# Fitting an antibody to the helical face of archaeal SRP19

The surface covered by this antibody Fv lies mostly on two helical stretches of the archaeal signal recognition particle 19 kDa protein, SRP19. One runs from acidic side chains to a leucine and an alanine, the other mixes nonpolar residues with arginines, and nearby loops add further charges.

Target sequence: MKDYEHHIIWLDYFNKNLSKGKGRRINKSKAVFDPSMDELVEAARLAGYEPKDVNDNARYPRRSYTRSGYIMVEKKEGINKSTVLNRIAEALLQIRSRRGK

Starting antibody: VH: EVQLVQSGAEVKKPGASVKVSCKASGYNFKSRRIHWVRQAPGQGLEWIGGIVLALDLTVYRRKFQGRVTMTADTSTSTVYMELSSLRSEDTAVYYCARLDTGPSFGVWGQGTLVTVSS VL: DVQVTQSPSSLSASVGDRVTITCRSSQSLNDGYNFSFLSWYLHKPGKAPQLLIYEVSTRASGVPDRFSGSGSGTDFTLTISSLQPEDFATYYCMQFNITLATFGQGTKVEIK

Co-folded model of the target and the binder:
């Protein structure tokens, strides 16, 4: 799905179990193992990105290489998708750190 | 339309516990965090902690770790904050607040006065 | 732990004055991704706090345009361009560190 006013943020972008060829978009050192859609939504909000659309197409996730859930967030002037992904990844790491404590 | 309505004032003795409620309405209850902030007489706002309803996760300021418990009842859309081993310095107005975009506290409850006196 | 310090602790001003309140954080809000988690609140006796500014400079819905926020790094400012009688209150900045919130100690604004 393409939207010129929004970034499409796939859950698998942040999954440490995936290679970049299989869908991960951030460095493995900043990824988390098997993130959930609820974690992605919370991480996006904590990073300042309100989800506009939440699609949990992986309600019965097939662990094939092709599908996971996604959210849509508005593009911000002067901020590219890579920056958005790294901000959300940092928030995911912080959420996971708190859940371990 | 979004509202947070808190329980009424409480008077407690030192060593007791208090449990303050915060009933949410006008939005998807589990979609947002609820946090607690207090103000003691003559003092500023002090953050206590929060509950992440979607993840069933709590975060407490270190000062309150071990004395505060935050819980929720989704059937009534209500969050609770329980503070134990009360001391006179816990006398304050306690507010619940919803964490919104920013992150920031965009919606607040009306406040609950808790008085701790012998 | 993040410390947030406001200045001044109190001030007196007349209706129509420009008022400036500063907030300094012990930890930079710009962590290399150019986003900040700083917000400003107004608090009057007997009422709940009210959000004024979030994300450093964005006014909350219904907040008059005489309120503005600015700053980056560790230094932030709330400005009231023309003080009105209803603006006497205590003002707080708050830093949200993804998981933790820290309020400044407050700035009391008194109308002469």

The structures here are computed, so every effect on binding is a prediction rather than a measurement. Numbering runs sequentially along each chain, without an antibody numbering scheme. Each mutant is made from, and compared with, the working design, meaning the best so far, and its mutations are kept only where stated.

## Around the target's C-terminal helix

Heavy-chain Leu57 rests against target Arg98 and Arg99. Does L57V give better affinity than the starting design has?

Prediction: No, far poorer affinity. The mutant cannot be placed reliably on the target. Valine may be too short to reach the nonpolar stems of those arginines.

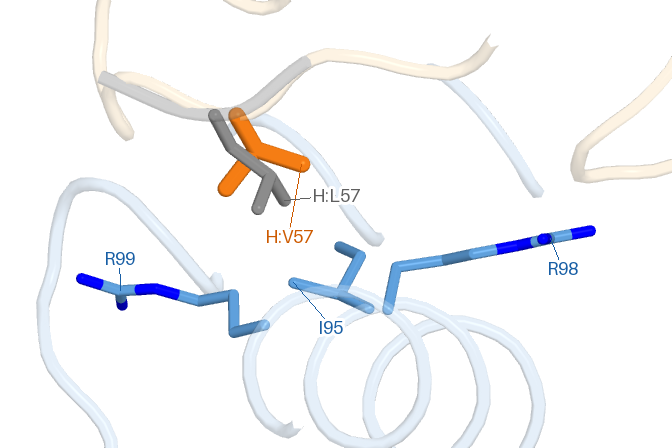
Heavy-chain L57V, with the old side chain gray, the new one orange, and target Ile95, Arg98 and Arg99 blue. These views use one predicted model apiece and draw its polar contacts as dashes; the text follows the consensus of the predictions, so the two can differ.

Heavy-chain Val59 only grazes target Arg98. Might the V59Y mutant be expected to bind more poorly?

Prediction: No; binding should be similar. Tyrosine lies against Arg98, and the backbone of heavy-chain Thr58 gains a hydrogen bond to that arginine, but the added contact brings no clear benefit.

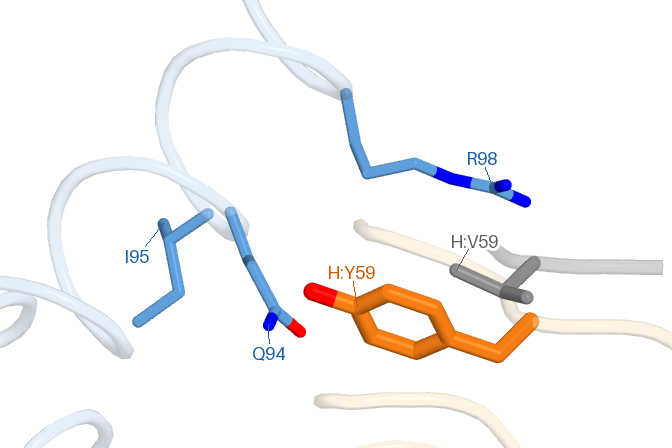
Heavy-chain V59Y beside target Gln94, Ile95 and Arg98.

Light-chain Ile98 sits among target Leu46, Ala91 and Gln94. What's the likely effect of I98N?

Prediction: Likely a large loss in binding. No dependable complex emerges. Asparagine presumably pays a price for bringing its polar amide out of water into a largely nonpolar spot.

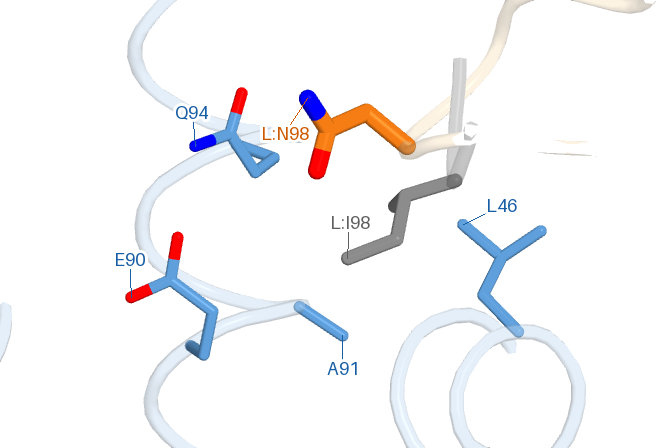
Light-chain I98N, laid onto the earlier design's pose, with target Leu46, Glu90, Ala91 and Gln94.

Light-chain Glu55 forms a salt bridge with target Lys76, while light-chain Phe96 and Thr99 touch target Leu46 and Arg98, respectively. If E55K, F96R and T99Y were made together, would binding suffer?

Prediction: Yes, binding would suffer greatly. The bound arrangement becomes uncertain. Positive charges facing a lysine and a leucine are plausible causes, though no single mutation can be blamed.

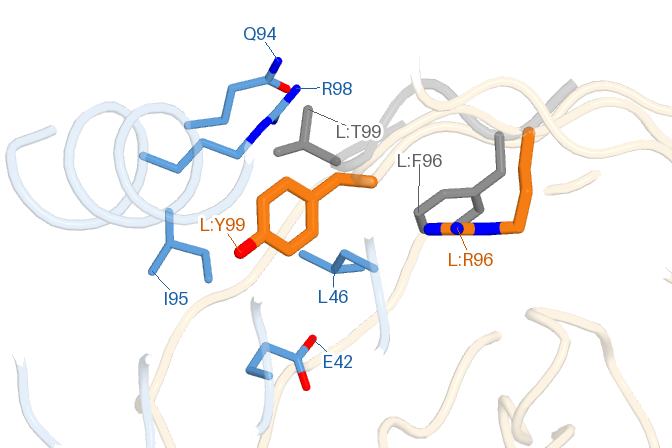
Light-chain T99Y and F96R near target Glu42, Leu46, Ile95 and Arg98.

Heavy-chain Arg33 touches target Leu46 and forms a salt bridge with Glu42. Light-chain Tyr33 meets target Asn86, and light-chain Ile98 contacts target Leu46, Ala91 and Gln94. Does heavy-chain R33F with light-chain Y33F and I98L give better affinity?

Prediction: No, about equal affinity. Heavy-chain Phe33 retains contact with Glu42 without the salt bridge, light-chain Phe33 brushes target Glu90, and leucine keeps isoleucine's partners. In this combination, the salt bridge seems dispensable.

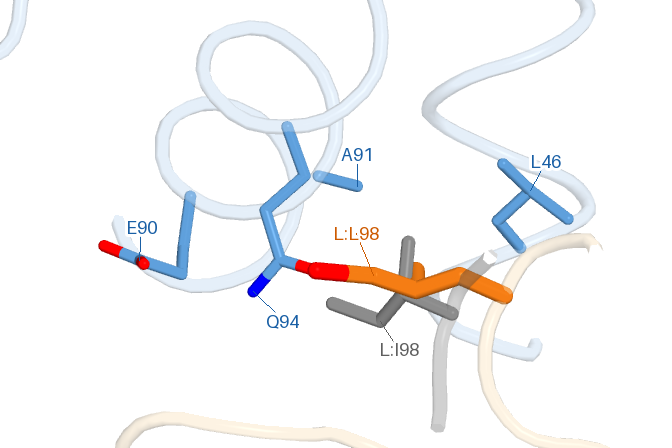
Light-chain I98L among target Leu46, Glu90, Ala91 and Gln94.

Light-chain Thr99 leans on target Arg98. Might the T99F mutant be expected to bind more poorly?

Prediction: No; it should bind better. Phenylalanine keeps Arg98 and also reaches target Leu46 and Ile95, although light-chain Phe96 eases away from Leu46. The ring probably helps by covering nonpolar surface on both helices. T99F enters the working design.

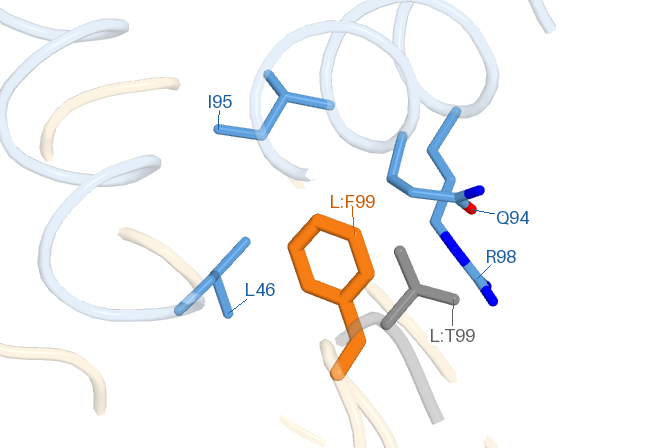
Light-chain T99F with target Leu46, Gln94, Ile95 and Arg98.

## The light-chain loops and their heavy-chain neighbors

Light-chain Tyr33 now has no lasting contact with the target. What's the likely effect of Y33F alone?

Prediction: Likely no real change. Phenylalanine finds no steady partner either, suggesting that the hydroxyl contributes little here.

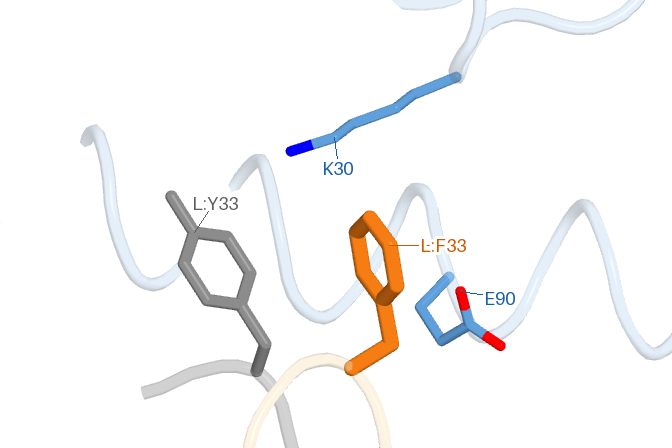
Light-chain Y33F near target Lys30 and Glu90, with the old binder laid onto the new pose.

In the working design, light-chain Ile98 rests on target Gln94. If I98V were made, would binding suffer?

Prediction: No, it would hold steady. Valine still meets Gln94, though heavy-chain Val59 loses its packing against target Arg98. Set beside the leucine and asparagine mutants, this suggests that nonpolar character matters more here than exact shape.

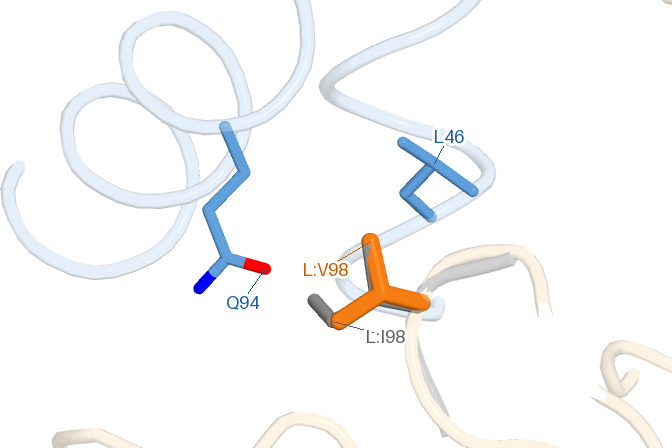
Light-chain I98V beside target Leu46 and Gln94.

Heavy-chain Leu55 nestles among target Asp38, Glu39, Glu42, Ile95 and Arg99. Light-chain Phe96 skims target Leu46, and light-chain Phe99 covers target Leu46, Ile95 and Arg98. Does heavy-chain L55Q with light-chain F96W and F99Y give better affinity?

Prediction: No, far poorer affinity. There is no trustworthy complex to inspect. Added polarity between the helices or the bulk of tryptophan could be responsible.

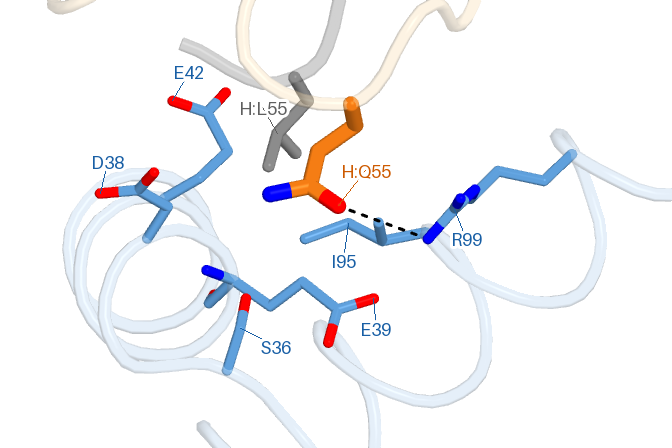
Heavy-chain L55Q among target Asp38, Glu39, Glu42, Ile95 and Arg99.

Take heavy-chain Leu55 by itself, with those same partners on both helices. Might the L55A mutant be expected to bind more poorly?

Prediction: Yes, much poorer binding is expected. The antibody finds no convincing placement. Alanine's methyl group probably leaves empty the space that leucine fills.

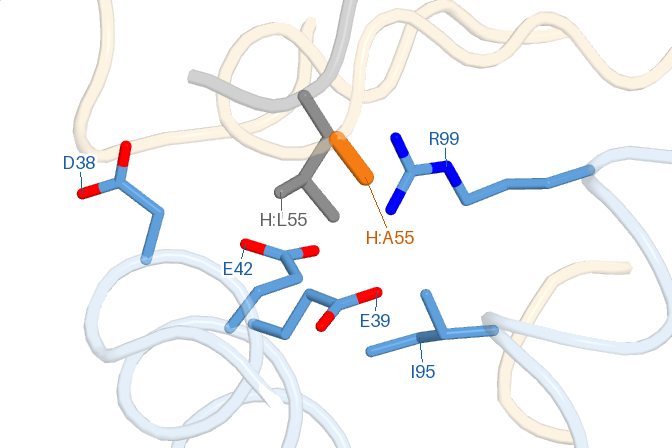
Heavy-chain L55A with target Asp38, Glu39, Glu42, Ile95 and Arg99.

Light-chain Leu100 makes only glancing contact with target Arg98. What's the likely effect of L100G?

Prediction: Likely a loss in binding. Glycine has no steady partner, and light-chain Phe99 loses target Leu46 and Ile95. Light-chain Phe96 regains Leu46 and the light-chain Ile98 backbone hydrogen-bonds to target Arg98, apparently without compensating. Leucine may support the loop shape that positions its neighbor's ring.

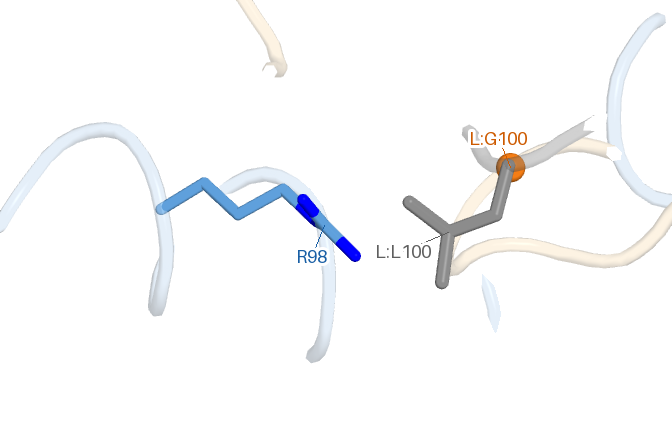
Light-chain L100G beside target Arg98.

## The heavy-chain loops and the acidic patch

Heavy-chain Val52 and Val59 touch target Glu42 and Arg98, respectively, while light-chain Phe99 spans target Leu46, Ile95 and Arg98. If heavy-chain V52Y and V59E were made with light-chain F99I, would binding suffer?

Prediction: No, it would hold steady. Tyrosine meets Glu42, glutamate forms a salt bridge with Arg98, and light-chain Tyr33 gains target Glu90. Isoleucine keeps only Arg98, so gains and losses may be cancelling.

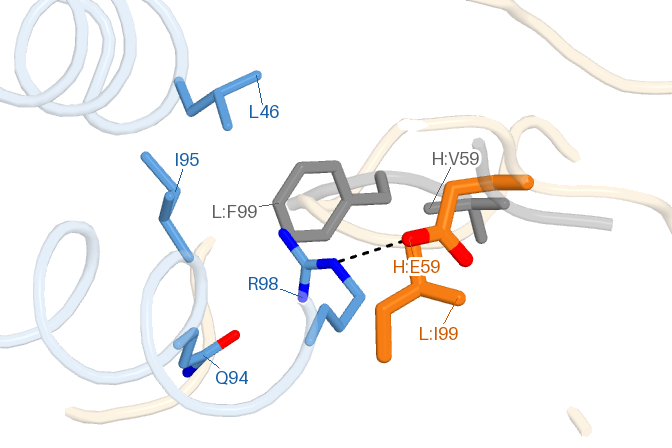
Light-chain F99I and heavy-chain V59E with target Leu46, Gln94, Ile95 and Arg98.

The working design still has heavy-chain Val52 against target Glu42. Does V52Y alone give better affinity?

Prediction: Yes, far better affinity. Tyrosine keeps the same partner, but its neighbors adjust. Heavy-chain Arg33 settles against target Arg45 despite their like charges, and heavy-chain Leu55 trades packing against target Arg99 for a backbone hydrogen bond to it. The larger ring may improve the fit, though the contacts do not fully explain so large a gain. The previous mutant's other mutations, singly or together, apparently mask this benefit. V52Y is carried forward.

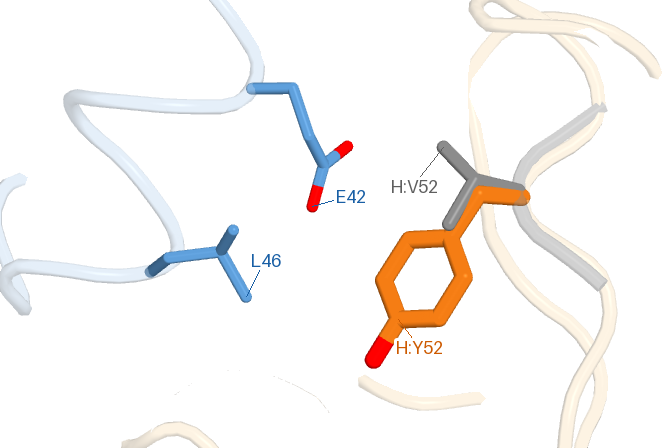
Heavy-chain V52Y beside target Glu42 and Leu46.

Heavy-chain Arg32 forms a salt bridge with target Glu50 but also presses against the like-charged target Arg45. Heavy-chain Ala54 touches target Asp38, and light-chain Tyr33 touches target Glu90. Might heavy-chain R32S and A54L with light-chain Y33N be expected to weaken binding?

Prediction: No; this mutant should bind better. Serine makes no steady contact, leucine reaches target Val41 as well as Asp38, and asparagine just brushes target Lys30 and Glu90. Heavy-chain Tyr52 gains target Leu46, while light-chain Phe35 loses target Ala91. Reduced repulsion and added nonpolar contact may both help, but their shares cannot be separated. All three mutations join the working design.

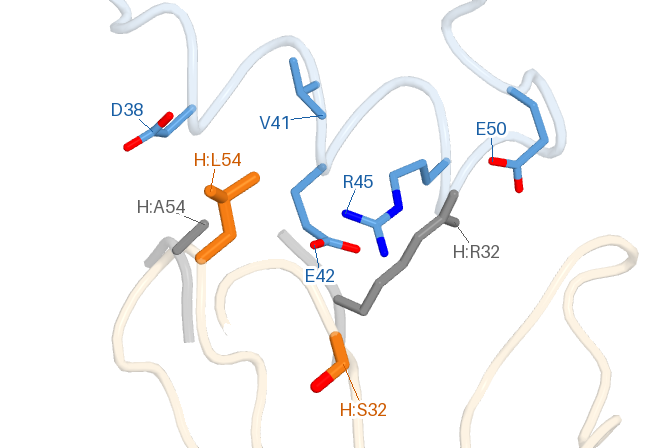
Heavy-chain A54L and R32S with target Asp38, Val41, Arg45 and Glu50.

## The target's loops

Light-chain Phe37 lies over target Ala47 and Gly48. What's the likely effect of F37E?

Prediction: Likely a loss in binding. Glutamate holds no lasting contact. Those small residues plausibly offer a ring somewhere to rest, but no charge for a carboxylate to pair with.

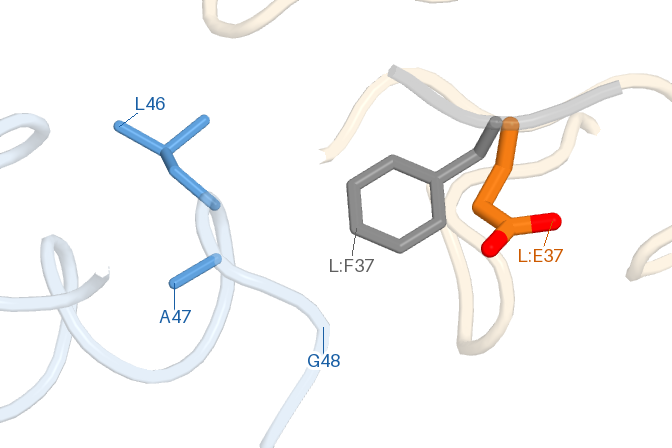
Light-chain F37E near target Leu46, Ala47 and Gly48.

Heavy-chain Thr101 grazes target Glu50, heavy-chain Pro103 rests on target Leu46, and light-chain Glu55 pairs with target Lys76. If heavy-chain T101F and P103A were made with light-chain E55R, would binding suffer?

Prediction: Yes, binding would suffer. Phenylalanine lies against Glu50, but alanine loses Leu46. Arginine hydrogen-bonds to the backbone of target Gly48 while bringing positive charge near Lys76. Heavy-chain Tyr52 and light-chain Phe96 also lose Leu46, and light-chain Phe37 loses target Ala47. Lost packing and charge repulsion are both reasonable suspects.

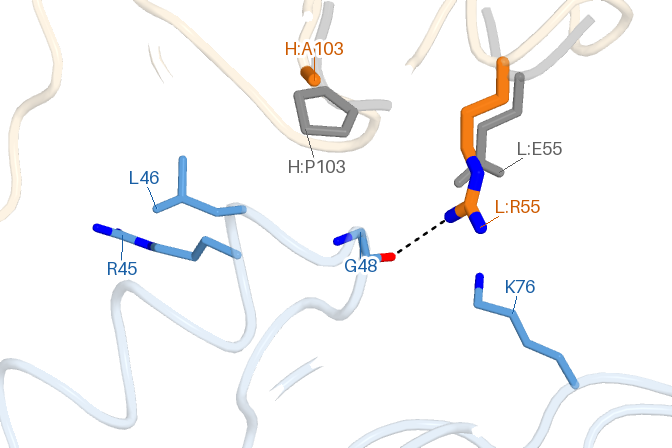
Light-chain E55R and heavy-chain P103A with target Arg45, Leu46, Gly48 and Lys76.

## The tip of CDR-H2

Heavy-chain Leu54 contacts target Asp38 and Val41. Light-chain Asn33 skims target Lys30 and Glu90, while light-chain Asn34 has no steady partner. Does heavy-chain L54F with light-chain N33F and N34G give better affinity?

Prediction: No, poorer affinity. Heavy-chain Phe54 keeps leucine's partners, and light-chain Phe33 and Phe35 settle on target Glu90 and Ala91, respectively. However, heavy-chain Tyr52 loses target Leu46 and heavy-chain Leu55 loses Asp38. Extra bulk may disturb CDR-H2, or glycine may loosen CDR-L1.

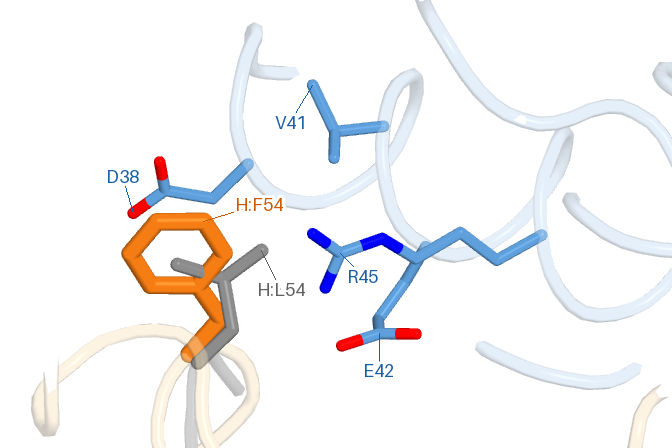
Heavy-chain L54F beside target Asp38, Val41, Glu42 and Arg45.

Heavy-chain Leu55 touches target Asp38, Glu39, Glu42, Ile95 and Arg99, and its backbone hydrogen-bonds to that arginine. Might the L55F mutant be expected to bind more poorly?

Prediction: Yes, poorer binding is expected. Phenylalanine keeps those neighbors but loses the hydrogen bond. Heavy-chain Arg33 and Tyr52 stop packing against Glu42, and heavy-chain Leu54 loses target Val41. The site seems to suit leucine's size, with alanine too small and phenylalanine too bulky.

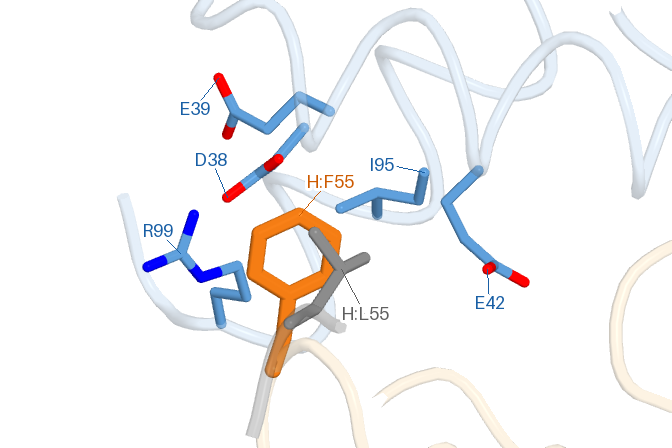
Heavy-chain L55F among target Asp38, Glu39, Glu42, Ile95 and Arg99.

## The whole interface

The best design carries heavy-chain R32S, V52Y and A54L with light-chain Y33N and T99F. Its interface is modeled with confidence, and it is predicted to bind far better than the starting antibody.

Final antibody: VH: EVQLVQSGAEVKKPGASVKVSCKASGYNFKSSRIHWVRQAPGQGLEWIGGIYLLLDLTVYRRKFQGRVTMTADTSTSTVYMELSSLRSEDTAVYYCARLDTGPSFGVWGQGTLVTVSS VL: DVQVTQSPSSLSASVGDRVTITCRSSQSLNDGNNFSFLSWYLHKPGKAPQLLIYEVSTRASGVPDRFSGSGSGTDFTLTISSLQPEDFATYYCMQFNIFLATFGQGTKVEIK

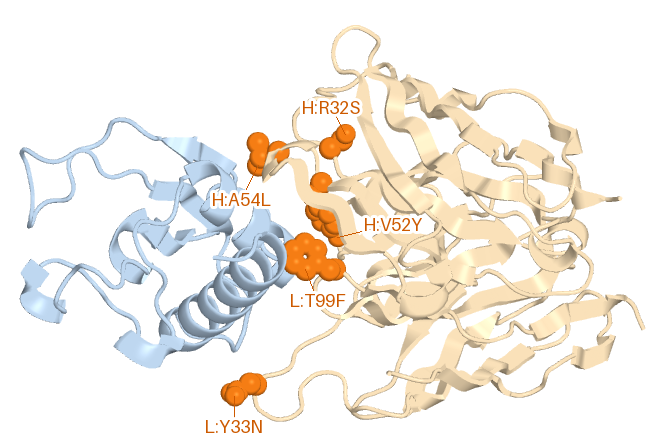
The whole final complex, with the target pale blue, the binder pale orange, and side chains that differ from the start as orange spheres.

What does this target want from a binder? The predictions favor well-fitted nonpolar and aromatic side chains across its two helices. The clearest cases are heavy-chain Tyr52 over target Glu42 and Leu46, light-chain Phe99 over target Leu46, Ile95 and Arg98, and heavy-chain Leu55 between the acidic patch and target Ile95.

Around that center, they favor leucine at heavy-chain 57 and light-chain 100, phenylalanine at light-chain 37, and an aliphatic residue at light-chain 98. Heavy-chain Ser32 and Leu54 are supported only as part of a combination. Light-chain Glu55 opposite target Lys76 also looks worth keeping, though its charge is reversed only alongside other mutations.

The predictions argue against shortening the leucines at heavy-chain 55 and 57, enlarging heavy-chain 55 to phenylalanine, placing glycine at light-chain 100, or presenting polar and charged groups to the nonpolar surface around target Leu46 and Ala47.